Client: What is the target, and where is its site?

Consultant: It is an HNH nuclease domain-containing protein from Alphaproteobacteria, possibly just one domain of it. The site spans strands, loops and parts of helices.

Client: The target sequence is: MGDTEAERAQKVRIGQDRFRVAVMDYWNRTCPFTGVVEPQLLRASHIIPWADCESDQERLNVHNGLLLSSLWDAAFDSGLVTFDDLGNAIASPSLGKSARLALALEKAPPLQLVDEQRSRLAWHRSEIWVAD

The starting nanobody is: QVQLQESGGGLVEAGGSLRLSCLGSGLISDFIYLGWFRQAPGKEREFVASISSSGSKINYADSVKGRFTISRDNAKNTVYLQMSSLKPEDTAVYYCAGTLRRGDTVWGQGTQVTVSS

Consultant: Numbering runs sequentially along each chain, not by an antibody scheme. All structures and binding changes here are computational predictions, not observations. Each step mutates the template, meaning the best design so far, and is compared with it.

Client: What happens with N to G at position 59, in the binder's CDR2, and T to H at position 105, in CDR3?

Consultant: The predicted effect is strongly negative. In the template, N59 rests on the target's P110 and T105 on its D85. Glycine removes one side chain and histidine enlarges the other, but no reliable pose emerges to show which matters.

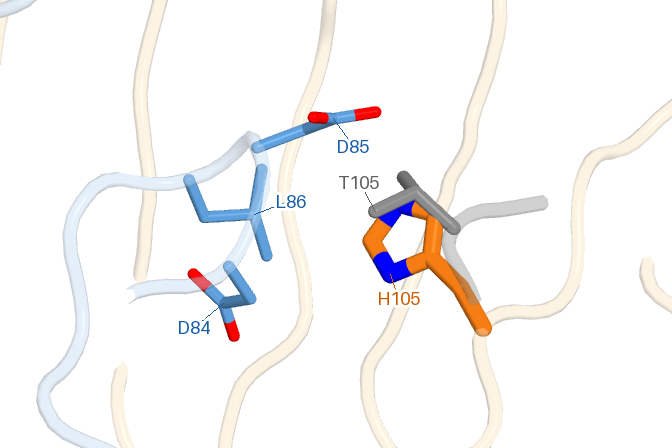
T to H at position 105 near the target's D84, D85 and L86, with the old side chain gray, the new one orange and target residues blue. Each close-up shows one of several predicted models, with close polar atoms joined by dashes; the text counts only contacts that most of the models share.

Client: And in CDR1, L to I at position 34 with G to R at position 35?

Consultant: These are predicted to weaken binding greatly. Both original residues only graze the target's L86. The variant's placement is uncertain, though a long, charged arginine may not fit where glycine sat.

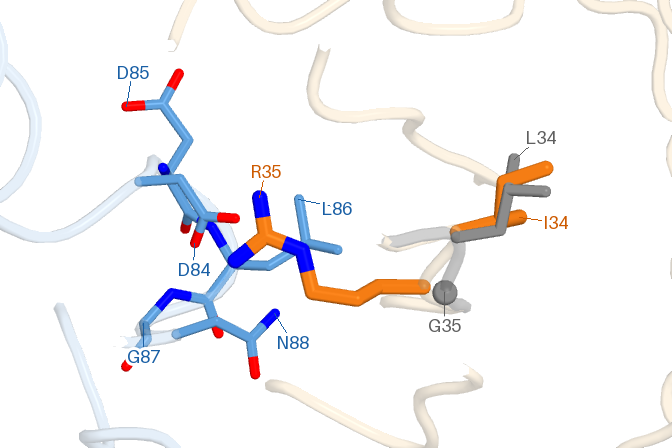
L to I at position 34 and G to R at position 35, overlaid on the template's pose near target residues D84 to N88.

Client: What about G to D at position 103, in CDR3?

Consultant: Alone, it has a large negative predicted effect. The backbone of G103 hydrogen-bonds to the target's R125. Aspartate might seem a good partner for arginine, yet no dependable complex results. Perhaps its charge suits the target's nearby, nonpolar I90 poorly.

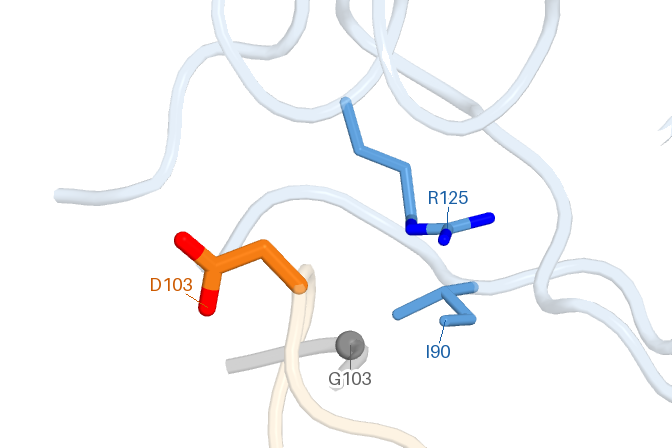
G to D at position 103, overlaid on the template's pose beside the target's I90 and R125.

Client: How does T to H at position 99, also in CDR3, fare?

Consultant: It is predicted to weaken binding sharply. T99 both packs against the target's D84 and hydrogen-bonds to it. The variant has no trustworthy pose, so I can only infer that a bulky ring cannot reproduce the small hydroxyl side chain's fit.

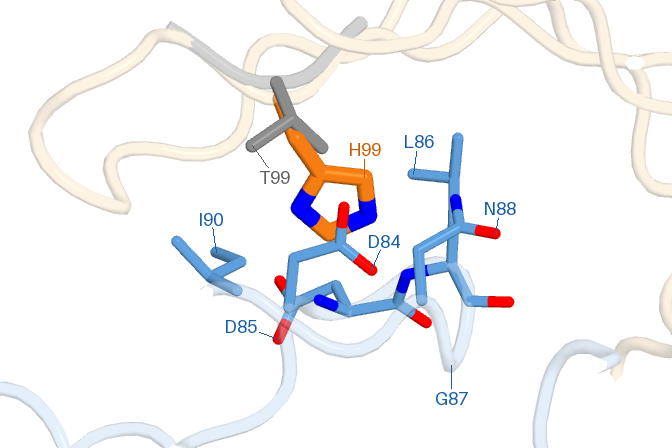
T to H at position 99, overlaid on the template's pose near the target's D84, L86 and N88.

Client: Suppose we combine Y to G at position 33, in CDR1, with G to S at position 103?

Consultant: The predicted effect is heavily negative. The ring of Y33, which lies against the target's N88, disappears, and a polar side chain appears near the target's R125. Either could contribute, and the binding arrangement is left unresolved.

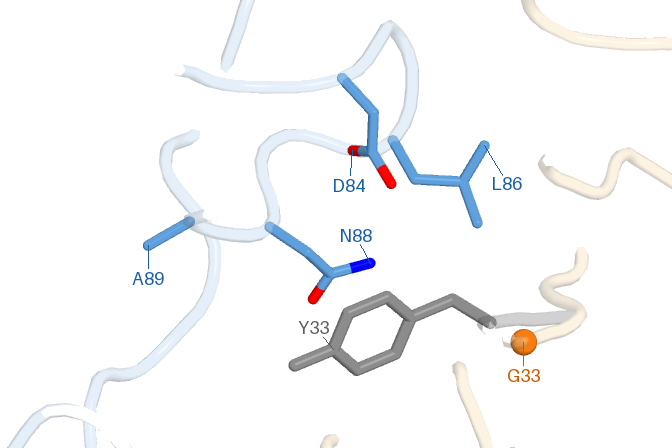
Y to G at position 33, overlaid on the template's pose near the target's D84, L86 and N88.

Client: What of S to I at position 50 and N to F at position 59, both in CDR2?

Consultant: Together they are predicted to strengthen binding, and this becomes the template. S50 only brushed the target's L86-adjacent N88 and its P110, whereas I50 sits against both and reaches L86. F59 extends the contact from P110 alone to the target's A108 and P109. Nonpolar side chains plausibly suit this leucine and proline surface, though the credit cannot be divided.

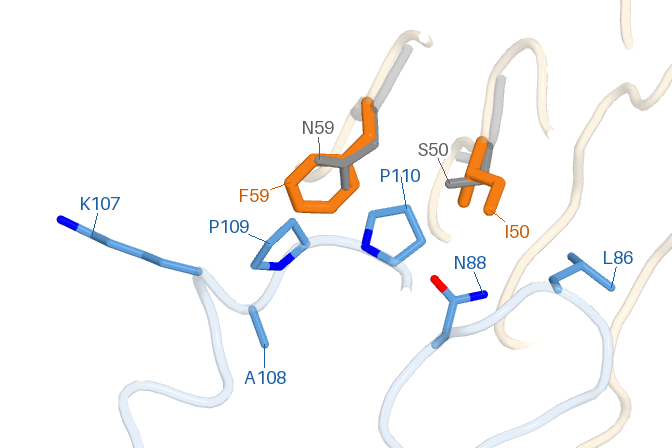
S to I at position 50 and N to F at position 59, with the target's L86, N88 and A108 to P110.

Client: Then S to T at position 29, in CDR1, with F to N at position 59?

Consultant: This pair is predicted to weaken binding substantially. Position 29 makes no lasting contact either way. N59 keeps the target's P110 but gives up A108 and P109, and the binder's K57 loses a hydrogen bond to the backbone of target L105. The reduced coverage may matter in this template, but it is not isolated.

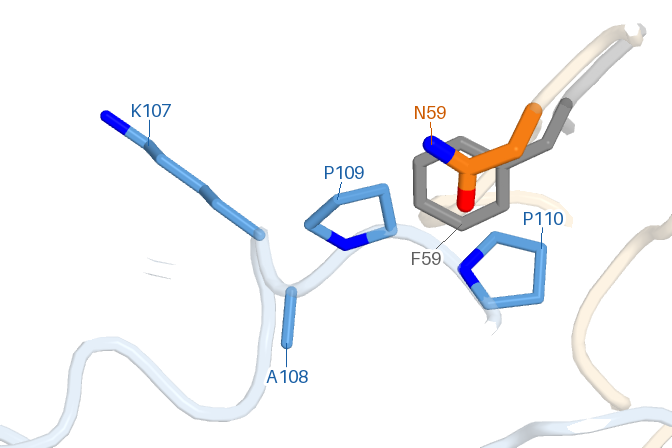
F to N at position 59, beside target residues K107 to P110.

Client: How about Y to F at position 33 and I to V at position 50?

Consultant: The predicted effect is about neutral, and the template stays. F33 still lies on the target's N88, suggesting that the tyrosine hydroxyl is dispensable. The shorter V50 only skims the target's L86, N88 and P110, at no evident net cost.

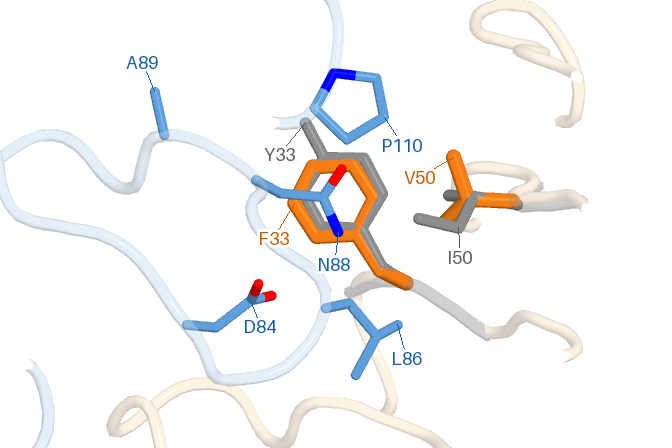
Y to F at position 33 and I to V at position 50, near the target's L86, N88 and P110.

Client: And Y to R at position 33 with I to R at position 50?

Consultant: Binding is predicted to weaken severely, with no credible pose. Both original side chains meet the target's N88, and I50 also meets L86 and P110. Two positive charges are probably hard to accommodate on that uncharged patch.

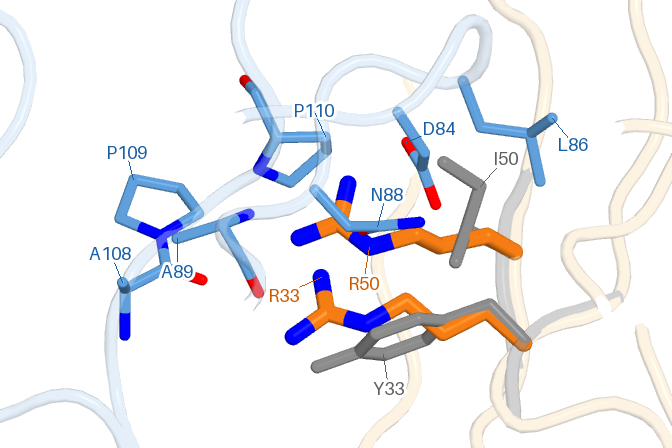
Y to R at position 33 and I to R at position 50, overlaid on the template's pose near the target's L86, N88 and P110.

Client: What comes of F to L at position 59 with R to I at position 101, in CDR3?

Consultant: A large negative effect is predicted. F59 covers the target's A108 to P110, while R101 just grazes its W129. Leucine stays nonpolar but lacks the flat ring. With the variant's position uncertain, the contacts cannot settle the cause.

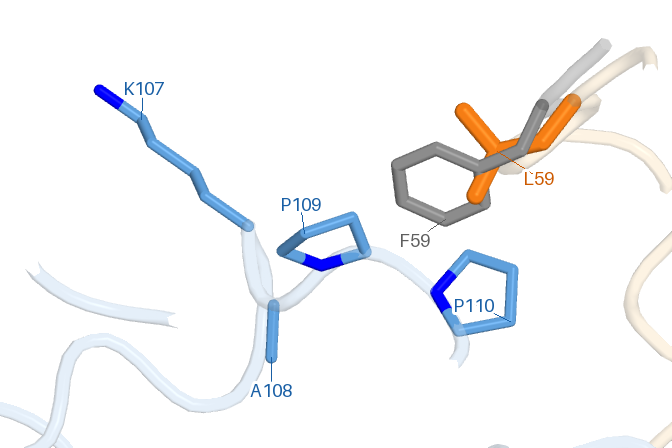
F to L at position 59, beside target residues K107 to P110.

Client: What about F to I at position 59 with T to H at position 105?

Consultant: They are predicted to weaken binding greatly, and no firm pose emerges. A branched side chain replaces the ring on the target's prolines, and histidine replaces threonine against its D85. Both histidine 105 variants fare poorly, but each carries a second mutation.

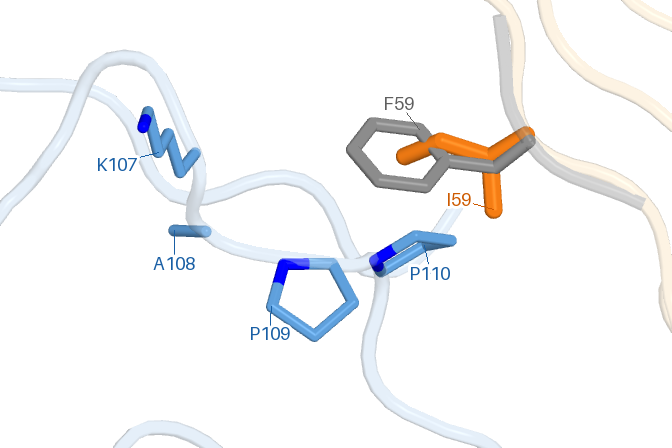
F to I at position 59, overlaid on the template's pose beside target residues K107 to P110.

Client: And Y to D at position 33 with K to H at position 57, in CDR2?

Consultant: The predicted effect is very negative. In the template, Y33 meets the target's N88, while K57 touches its E106 and bonds to its L105 backbone. The new arrangement is unclear, but aspartate could be repelled by the target's nearby D84.

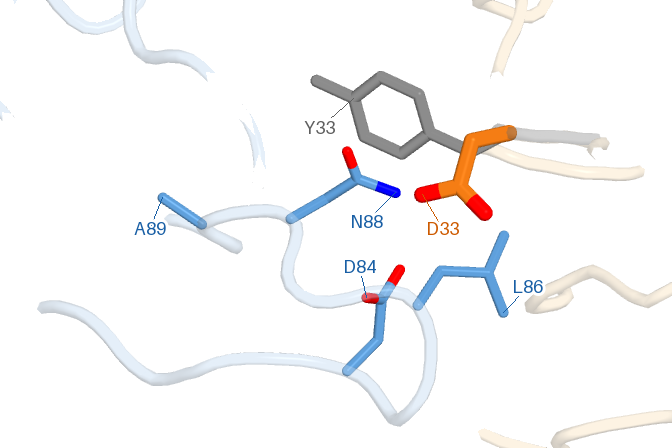
Y to D at position 33, overlaid on the template's pose near the target's D84 and N88.

Client: How does F to I at position 59 do with R to L at position 102, in CDR3?

Consultant: This is predicted to weaken binding considerably. I59 holds the target's P109 and P110 but loses A108, and L102 lacks the faint contact R102 had with target W129. The binder's T105 and W107 gain contact with target L86, and its E44 no longer sits near the like-charged target D115. These mixed changes hardly explain so large a drop.

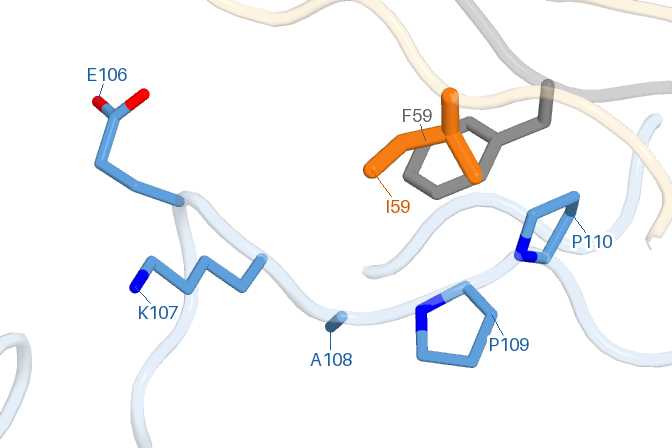
F to I at position 59, beside target residues E106 to P110.

Client: What about Y to S at position 33 with T to A at position 99?

Consultant: The predicted effect is negative, though not drastic. S33 hydrogen-bonds to the target's N88 instead of packing on it. A99 touches the target's D84 and L86 but has no hydroxyl to bond with D84. Elsewhere, the binder's T105 gains a bond to target D85 and contact with L86, while its A97 leaves L86 and its K57 loses the backbone bond. The new contacts apparently fail to repay the old.

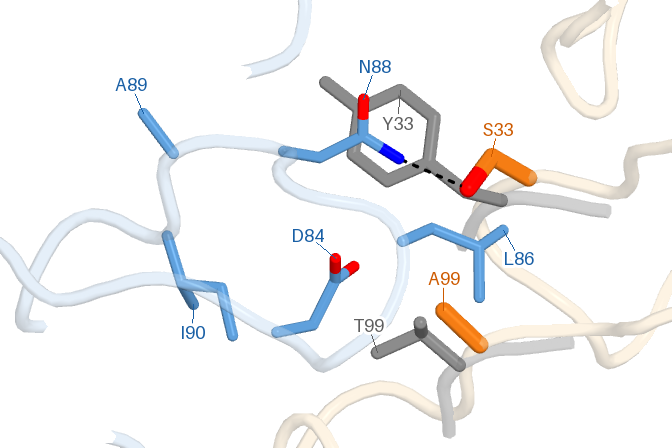
Y to S at position 33 and T to A at position 99, near the target's D84, L86 and N88.

Client: And F to M at position 59 with T to Y at position 105?

Consultant: Binding is predicted to weaken markedly. Flexible methionine replaces the ring over the target's A108 to P110, and tyrosine may crowd its D85. Without a reliable pose, that remains conjecture.

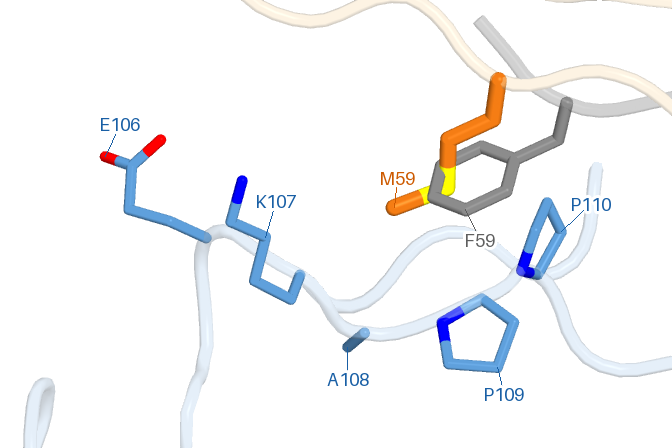
F to M at position 59, beside target residues E106 to P110.

Client: What does K to A at position 57 do?

Consultant: It is predicted to leave binding essentially unchanged, so the template keeps lysine. Alanine abandons the target's L105 and E106, while the binder's framework R45 gains a backbone hydrogen bond to target R118. The lysine contacts seem dispensable, or their loss is offset.

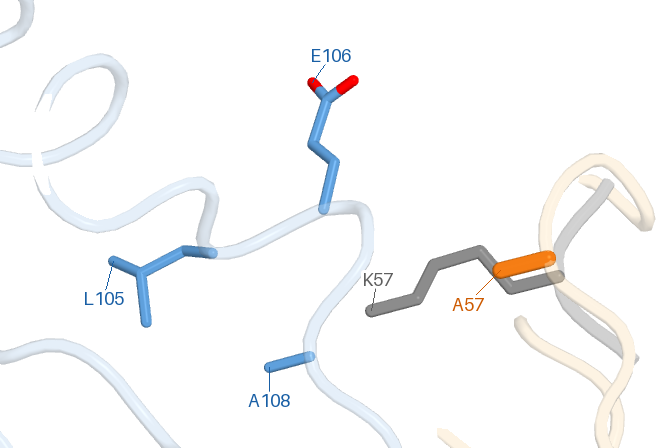
K to A at position 57, with the target's L105, E106 and A108.

Client: And G to W at position 103?

Consultant: The predicted effect is positive, and this becomes the template. In place of glycine's backbone bond, tryptophan packs against the target's I90, R125 and W129. Covering this largely nonpolar surface probably helps, which would also explain why aspartate does not. Meanwhile, the binder's F59 reaches target K107, its T105 bonds to target D85, and its E44 is clear of target D115, although K57 loses its bond to target L105.

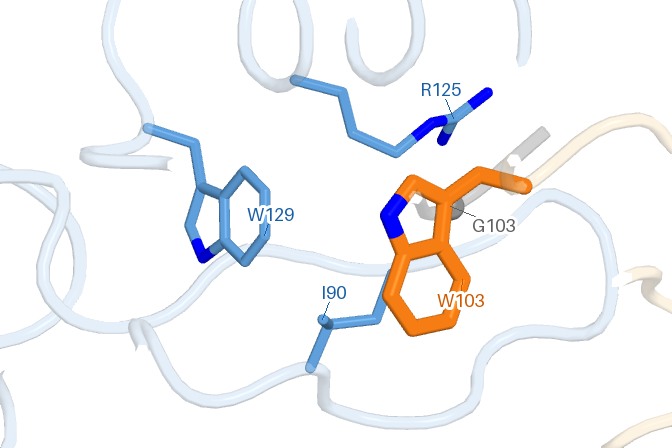
G to W at position 103, with the target's I90, R125 and W129.

Client: What about F to N at position 59 with W to L at position 103?

Consultant: The pair is predicted to strengthen binding and is carried forward. L103 touches the same three target residues as tryptophan. N59 gives up the target's K107 to P109, keeping only P110, while the binder's K57 gains a hydrogen bond to the backbone of target A108. Leucine may fit more comfortably, but neither mutation is isolated. Since the earlier return to asparagine accompanied a large loss, its value may depend on context.

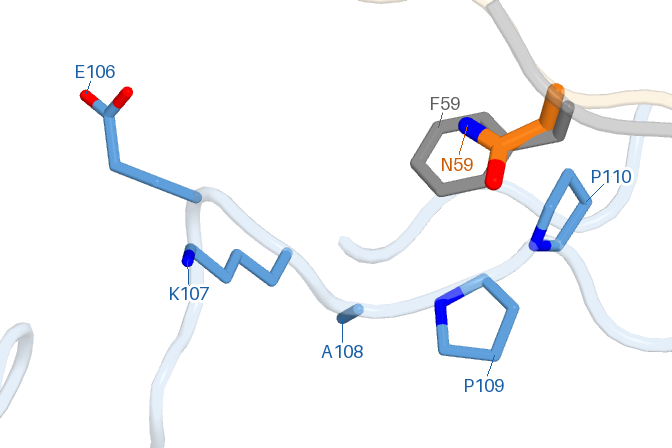
F to N at position 59, beside target residues E106 to P110.

Client: Which design is best overall?

Consultant: The one from that step: QVQLQESGGGLVEAGGSLRLSCLGSGLISDFIYLGWFRQAPGKEREFVAIISSSGSKINYADSVKGRFTISRDNAKNTVYLQMSSLKPEDTAVYYCAGTLRRLDTVWGQGTQVTVSS

It differs from the start by S to I at position 50 and G to L at position 103. It is predicted to bind much more strongly, with a confidently modelled interface.

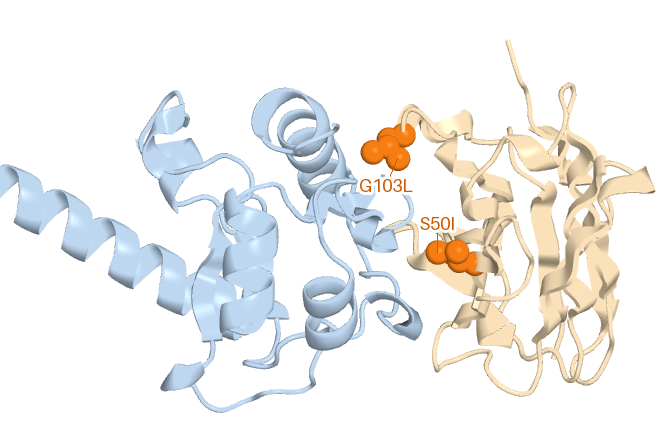
The whole final complex, with the target pale blue, the binder pale orange and side chains that differ from the start as orange spheres.

Client: So what does this target want from a binder?

Consultant: The predictions favor nonpolar packing on two patches, with small polar side chains beside the target's aspartates. At binder position 103, leucine or tryptophan covers the target's I90, R125 and W129, and tryptophan provides the only isolated gain. At position 50, isoleucine meets the target's L86 and P110, with valine apparently tolerated. The binder's F37, A97 and F47 add packing on the same two residues.

They also favor an aromatic ring at binder position 33 against target N88, and threonines at 99 and 105 bonding to target D84 and D85. Position 59 takes phenylalanine or asparagine against target P110, depending on its partners, while position 57 seems less demanding.

The clearest things to avoid are aspartate at binder position 103 and histidine at 99. On the weaker evidence of paired mutations, the predictions also disfavor charges at 33, 35 and 50, rings at 105, and glycine, leucine, isoleucine or methionine at 59.